The target, a phage tail protein from Gilliamella: MNQTYYTVLTQKGVALLDNAISLGIPLKITQMAVGDGNGNITKPDATQTKLVNEVRRAAIDTLFVDNENPCQIIAEQVIPETDGGWFIHEIGLFDDENNLIAVGNYPATYKPNCLEDSSRTQVIRM

The starting binder, a nanobody: QVQLVESGGGLVQTGDSLRLSCAASGRTRSILSMGWFRQAPGKERELVAAISLFLGSTYYADFAKGRFTISRDNAKNMLYLRMSSLKPEDTAVYYCAASIYIGVLLPEEDYNYWGQGTQVTVSS

Co-folded model of the target and the binder:
């Protein structure tokens, strides 16, 4: 089966971004969450306000503008080897008021924890 | 952390032009907005111009419109303020500032990093 992986801005995310770049209040994107999709491939949708099944949320480690394409923002989070035991199917970006700004699906990727045979640190980019 | 260092200030005459530069170093990837502020003697610090690094939106204070231009060199991590048609009332210390938040009208407290400032003096 062929599957397409993509990221969308939510309706709320578009509104907050438009406001911030149009002399409105700033948008503070501060958190990234991962979800396991309840074991299924997810279809990111602009009307979402949450992930299908969030399993971890933490501060974004790095958020930056792509120098080659300044219309794109790249978000990274390091998931330490002590945190895991689930498949990653979905990723979400949240602001400081817990609004879902962007949501993406992700190729099913198992993140082990340090109590399993194959622990590793995982870097997530979207 | 991010360090900001301004340069290009000095003494000029009314009607002259001047370009201020701001070199950013350290963990500069996290910067999403930058701006220039100024503070004249006995006055509060005020926003001169700002730029969002996302999509390149800009803002200029009313006194700066048509005379000042903010720009950024992403490859060199440099922010510039080109000031033309300078007036004595433009005399101030000019500060470079950077924010990890998206926006062009950020309140002063949302700027996370500040330079030490560079003096601009415009004589009549």
């Amino acid at each position: 089966m062929n599957q397409t992986y993509y990221t969308v801005l939510t309706q709320k995310g578009v509104a907050l971004l438009d406001n911030a770049i149009s002399l409105g209040i700033p948008l503070k994107i501060t958190q990234m969450a991962v979800g396991d999709g309840n074991g299924n491939i997810t279809k990111p949708d602009a009307t979402q306000t949450k992930l299908v099944n969030e399993v971890r949320r933490a501060a974004i480690d790095t958020l930056f503008v792509d120098n080659e394409n300044p219309c794109q923002i790249i978000a990274e989070q390091v998931i330490p080897e002590t945190d895991g035991g689930w498949f990653i199917h979905e990723i979400g970006l949240f602001d400081d008021e817990n609004n879902l700004i962007a949501v993406g699906n992700y190729p099913a990727t198992y993140k082990p924890n340090c109590l399993e045979d194959s622990s590793r640190t995982q870097v997530i980019r979207m | 952390q991010v360090q900001l260092v301004e340069s290009g200030g000095g003494l000029v005459q009314t009607g002259d032009s001047l370009r201020l530069s701001c070199a950013a170093s350290g963990r500069t990837r996290s910067i999403l907005s930058m701006g220039w502020f100024r503070q004249a003697p006995g006055k509060e610090r005020e926003l001169v111009a700002a730029i969002s690094l996302f999509l390149g939106s800009t803002y200029y204070a009313d006194f700066a419109k048509g005379r000042f231009t903010i720009s950024r060199d992403n490859a060199k991590n440099m922010l510039y303020l080109r000031m033309s048609s300078l007036k004595p009332e433009d005399t101030a210390v000019y500060y470079c500032a950077a924010s990890i938040y998206i926006g062009v009208l950020l309140p002063e407290e949302d700027y996370n990093y500040w330079g030490q400032g560079t003096q601009v003096t415009v004589s009549s």

The site spanned a helix carrying target Leu17 to Leu23, the following loop through Ile29, and a strand-and-loop region including Phe64, Cys71 and Ile73. All three binding loops (CDRs) made contact, mostly through nonpolar side chains. Numbering is sequential along each chain, without an antibody scheme. All structures were modelled, so every binding effect is a prediction rather than a measurement.

Each design mutated the baseline, the best binder up to that point.

## Design 1

Next to the starting binder, the variant with Val104 to Trp and Leu105 to Ile was predicted to bind far worse. Both original CDR3 residues had packed against target Leu23. The variant could not be placed reliably, leaving the cause unclear.

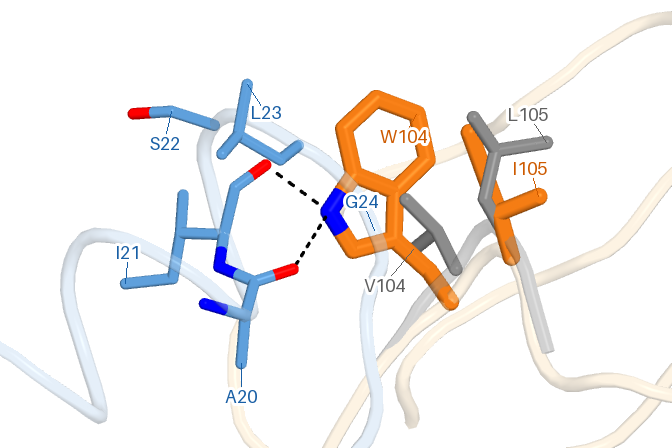
Val104 to Trp and Leu105 to Ile (old side chains gray, new orange) beside target Ala20 to Gly24 (blue). In every panel, a dashed line is a polar contact in that particular model; the text counts only contacts that most of the models share.

## Design 2

When Ser57 to Arg was introduced into CDR2, predicted affinity rose. Serine had only grazed target Ile21, whereas arginine packed against it, probably owing to its longer reach. Binder Ile102 also gained contact with target Ile29 and Ile73. This became the baseline.

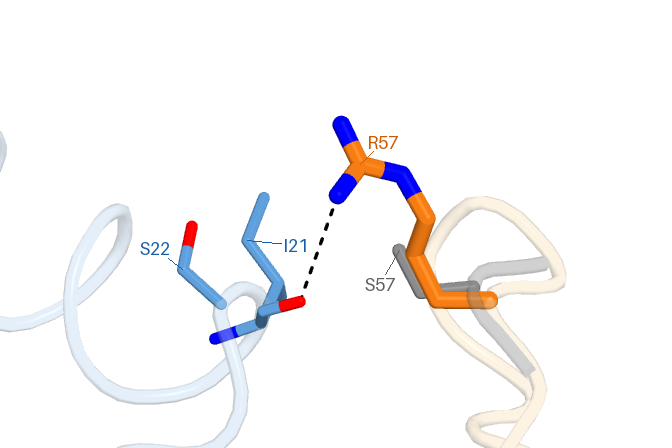
Ser57 to Arg beside target Ile21 and Ser22.

## Design 3

On this prediction, Leu55 to Arg with Ile102 to Val strengthened binding. In CDR2, Arg55 kept leucine's contact with target Cys71 and added Ile21 packing, a salt bridge to Asp18 and a backbone hydrogen bond to Pro70. In CDR3, the smaller Val102 gave up isoleucine's packing but retained its backbone hydrogen bond to target Leu27. Their contributions could not be separated, and both were carried forward.

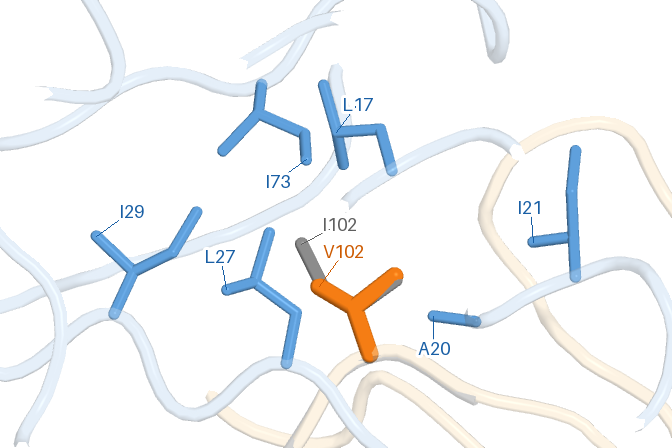
Ile102 to Val near target Leu17, Leu27, Ile29 and Ile73.

## Design 4

Against the baseline, the Arg57 to Met variant was predicted to bind far worse. Arginine had packed on target Ile21 and hydrogen-bonded to its backbone. Methionine, long but lacking a side-chain hydrogen-bond donor, yielded no reliable pose, suggesting that the polar tip mattered alongside reach.

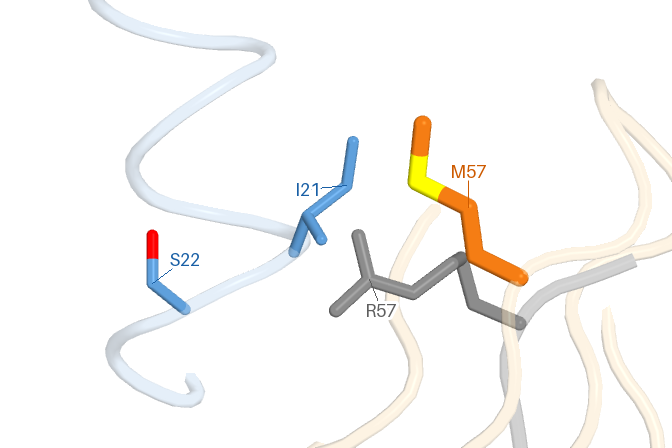
Arg57 to Met beside target Ile21 and Ser22.

## Design 5

With Phe54 to Trp and Tyr101 to Trp, modelled affinity fell. Trp54 reached target Leu9 and hydrogen-bonded to the Cys71 backbone but left Ile21, while Trp101 added target Thr30 to its Lys28 contact. Binder Arg55 lost its salt bridge and packing, so the larger ring next door may have displaced it.

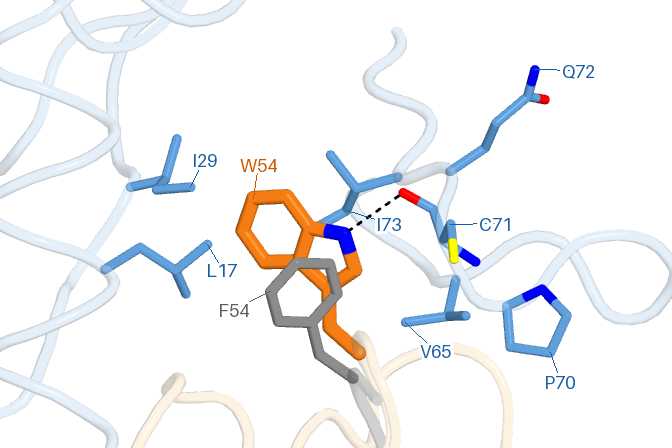
Phe54 to Trp near target Leu17, Cys71 and Ile73.

## Design 6

Leu106 to Arg with Pro107 to Lys was expected to strengthen binding. Both original CDR3 residues had rested on target Pro26. Arg106 instead packed on Leu23 and Gly24 and hydrogen-bonded to the Ser22 and Leu23 backbone, plausibly suiting the exposed carbonyls at the helix end. Lys107 made no persistent contact, although removing proline may have freed the loop. Binder Tyr101, Leu105 and Asp110 took over Pro26, while Arg55 lost its salt bridge. Both mutations entered the baseline.

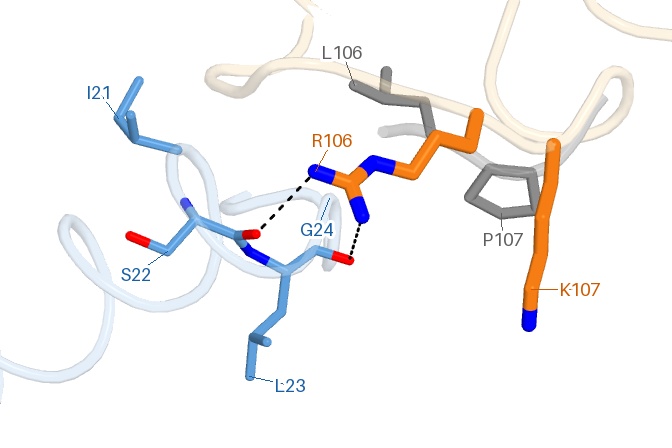
Leu106 to Arg and Pro107 to Lys near target Ile21 to Gly24, with the old binder overlaid on the new pose.

## Design 7

The Asp110 to Asn variant was predicted to bind about as well as the baseline. Either CDR3 residue packed on target Pro26. The starting salt bridge from Asp110 to target Lys28 was already absent, which probably made the charge dispensable. Aspartate was retained.

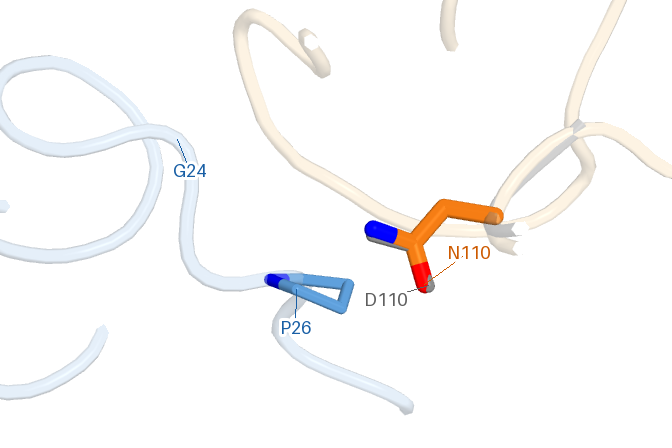
Asp110 to Asn beside target Gly24 and Pro26.

## Design 8

When Arg29 to Leu and Phe54 to Tyr were introduced, predicted affinity held about steady. In CDR1, Leu29 still packed on target Phe64 but lost arginine's salt bridge to Glu76. Tyr54 kept phenylalanine's contacts and added target Ile21. The effects may have been small or offsetting, and the baseline stood.

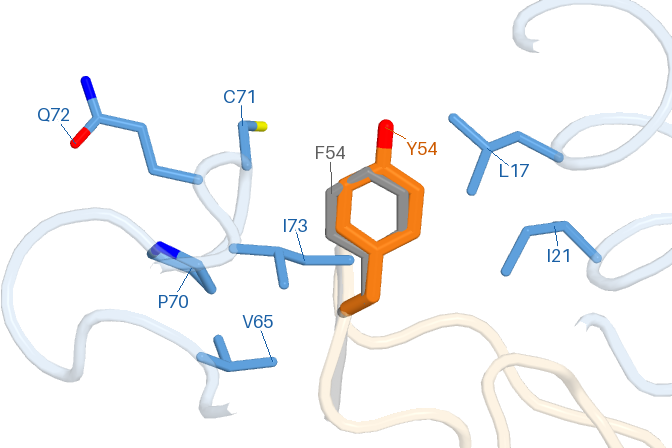
Phe54 to Tyr near target Leu17, Ile21, Cys71 and Ile73.

## Design 9

On this prediction, Tyr101 to Trp with Gly103 to Tyr weakened binding greatly. Trp101 again reached target Thr30, and Tyr103 packed on Ala20 and Ile21, which glycine had only skimmed. However, binder Phe54 lost target Leu17, Arg57 lost Ile21, and Val104 lost its backbone hydrogen bond to Ala20. The added bulk may have pushed the binder off the helix.

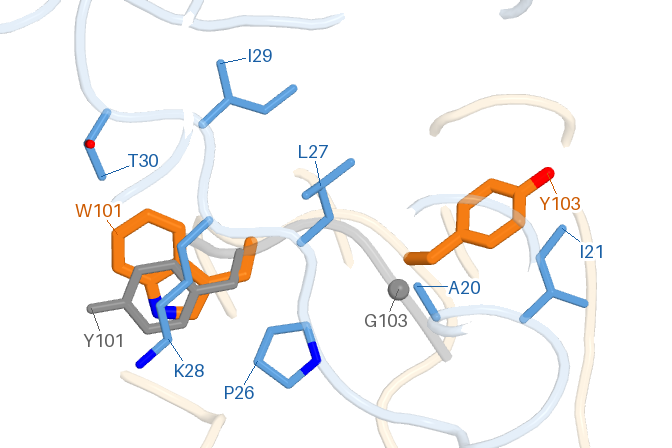
Tyr101 to Trp and Gly103 to Tyr near target Ala20, Ile21, Lys28 and Thr30.

## Design 10

Next to the baseline, the variant with Ser52 to Ile and Val104 to Arg was predicted to bind worse. Ile52 packed on target Ile21, which serine had scarcely reached, and Arg104 traded valine's packing there for a hydrogen bond to its backbone. Binder Arg57 lost Ile21 and Phe54 lost Leu17, suggesting crowding along the helix.

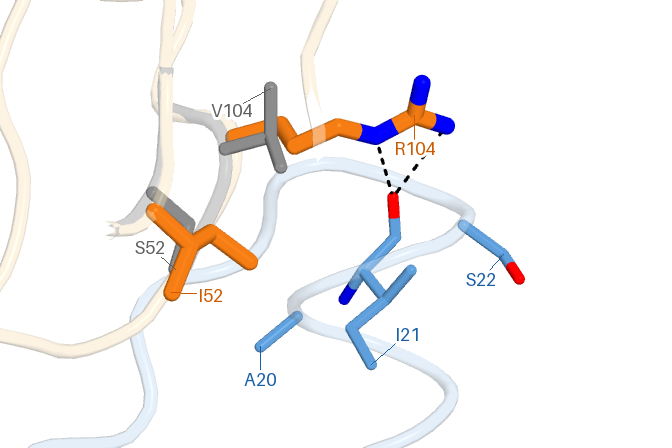
Ser52 to Ile and Val104 to Arg beside target Ala20, Ile21 and Ser22.

## Design 11

With Ser52 to Arg and Arg55 to Gln in CDR2, computed affinity fell sharply. Ser52 had sat just off target Ile21, while Arg55 had engaged Pro70 and Cys71. No dependable pose emerged, so contacts could not explain the loss.

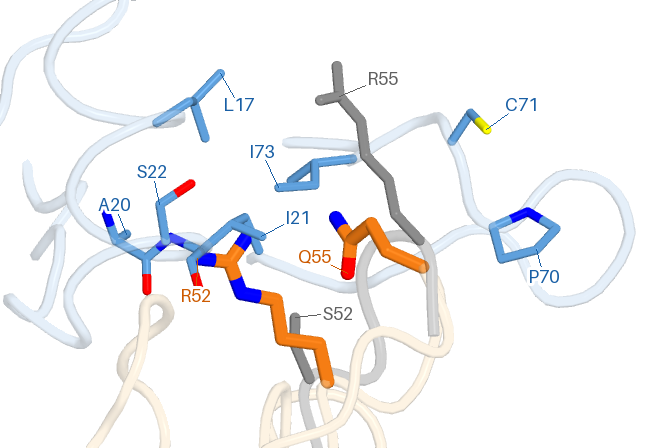
Ser52 to Arg and Arg55 to Gln, overlaid on the baseline pose near target Ile21, Pro70 and Cys71.

## Design 12

Leu53 to Tyr with Gly103 to Gln was expected to make binding much weaker. Tyr53, like leucine, hardly met target Val65 and Pro70. Gln103 added packing and hydrogen-bonded to the target Leu27 backbone, while binder Val102 lost its own bond there, perhaps through competition. Binder Phe54 and Arg57 again lost their helix contacts.

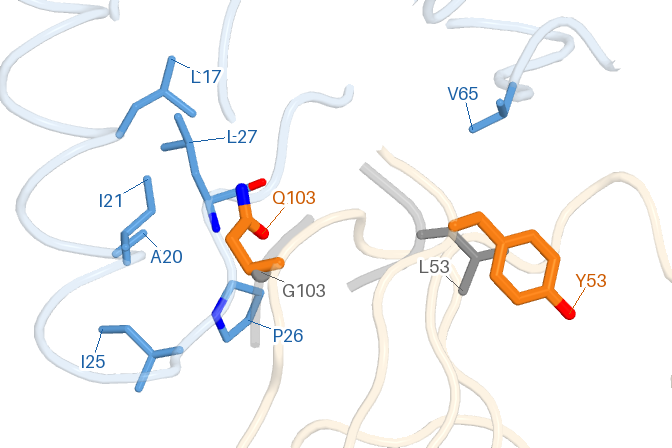
Leu53 to Tyr and Gly103 to Gln near target Ala20, Pro26, Leu27 and Val65.

## Design 13

The variant with Tyr101 to Phe and Leu105 to Ala was predicted to bind far worse than the baseline. Phe101 preserved packing on target Pro26 and Lys28, but Ala105 no longer reached Pro26. Lost nonpolar cover was a plausible cause, although the missing tyrosine hydroxyl could not be excluded.

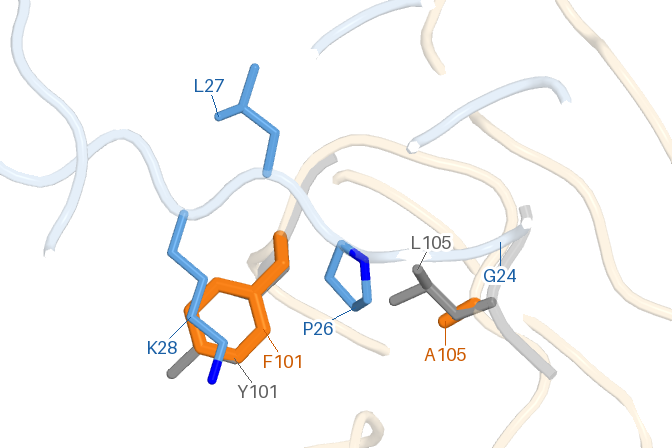
Tyr101 to Phe and Leu105 to Ala near target Gly24, Pro26 and Lys28.

## Design 14

When Arg29 to Lys and Val102 to Phe were introduced, predicted affinity fell. Lys29 kept target Phe64 but, despite its charge, lost the Glu76 salt bridge. Phe102 retained the backbone bond and added packing on target Leu27, Ile29 and Ile73, while binder Tyr101 left Pro26. Either loss might have outweighed the gain.

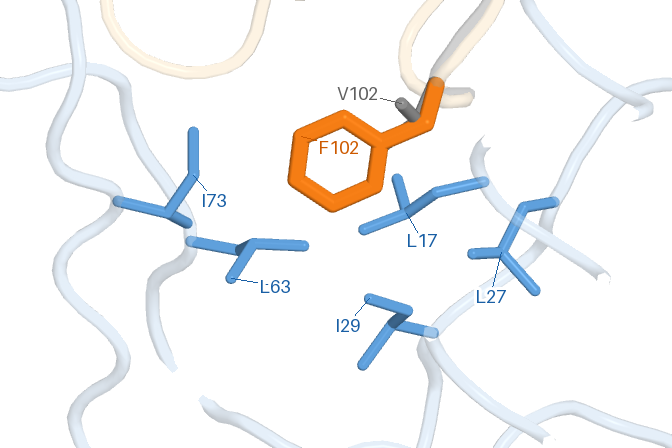
Val102 to Phe near target Leu27, Ile29 and Ile73.

## Design 15

On this prediction, Val102 to Trp weakened binding. Tryptophan kept the backbone bond and added packing on target Leu17, Ala20, Ile21 and Leu27. Binder Phe54 lost Leu17, and Arg55 lost Pro70 and Cys71, suggesting that the large ring gained its contacts at CDR2's expense.

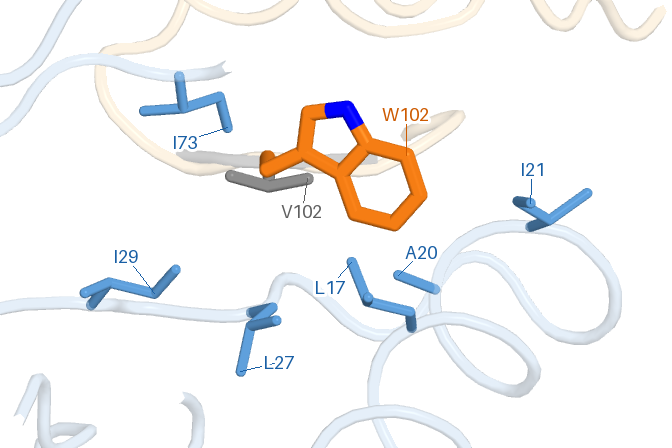
Val102 to Trp near target Leu17, Ala20, Ile21 and Leu27.

## What the predictions favored

Design 6 was the best overall, with a confidently modelled interface and far stronger predicted binding than the start. It carried Leu55 to Arg, Ser57 to Arg, Ile102 to Val, Leu106 to Arg and Pro107 to Lys.

Its sequence: QVQLVESGGGLVQTGDSLRLSCAASGRTRSILSMGWFRQAPGKERELVAAISLFRGRTYYADFAKGRFTISRDNAKNMLYLRMSSLKPEDTAVYYCAASIYVGVLRKEEDYNYWGQGTQVTVSS

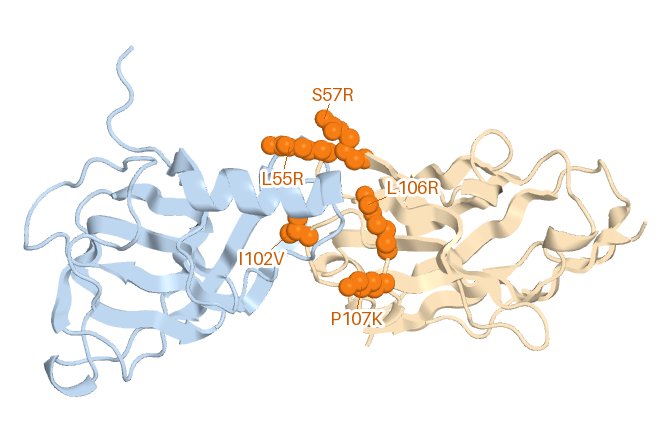
The final complex, with the target pale blue, the binder pale orange and mutated side chains as orange spheres.

The predictions favored moderately sized nonpolar side chains at the core: binder Phe54 against target Leu17, Cys71 and Ile73, Leu32 against Leu63 and Phe64, and Tyr101 and Leu105 over Pro26. Compact valines at binder positions 102 and 104 accompanied backbone hydrogen bonds to target Leu27 and Ala20. Around this core, arginine's reach and polar tip suited binder position 57, beside target Ile21, and probably 55 and 106, beside Cys71 and the helix end. Binder position 110 needed no charge.

The predictions argued against methionine at binder position 57 and tryptophan at 102. From paired mutations, they more tentatively discouraged enlarging Ser52 or Gly103, placing tryptophan at 54 or 101, and shortening Leu105. Above all, they disfavored new contacts that came at the cost of CDR2's hold on the target helix at Leu17.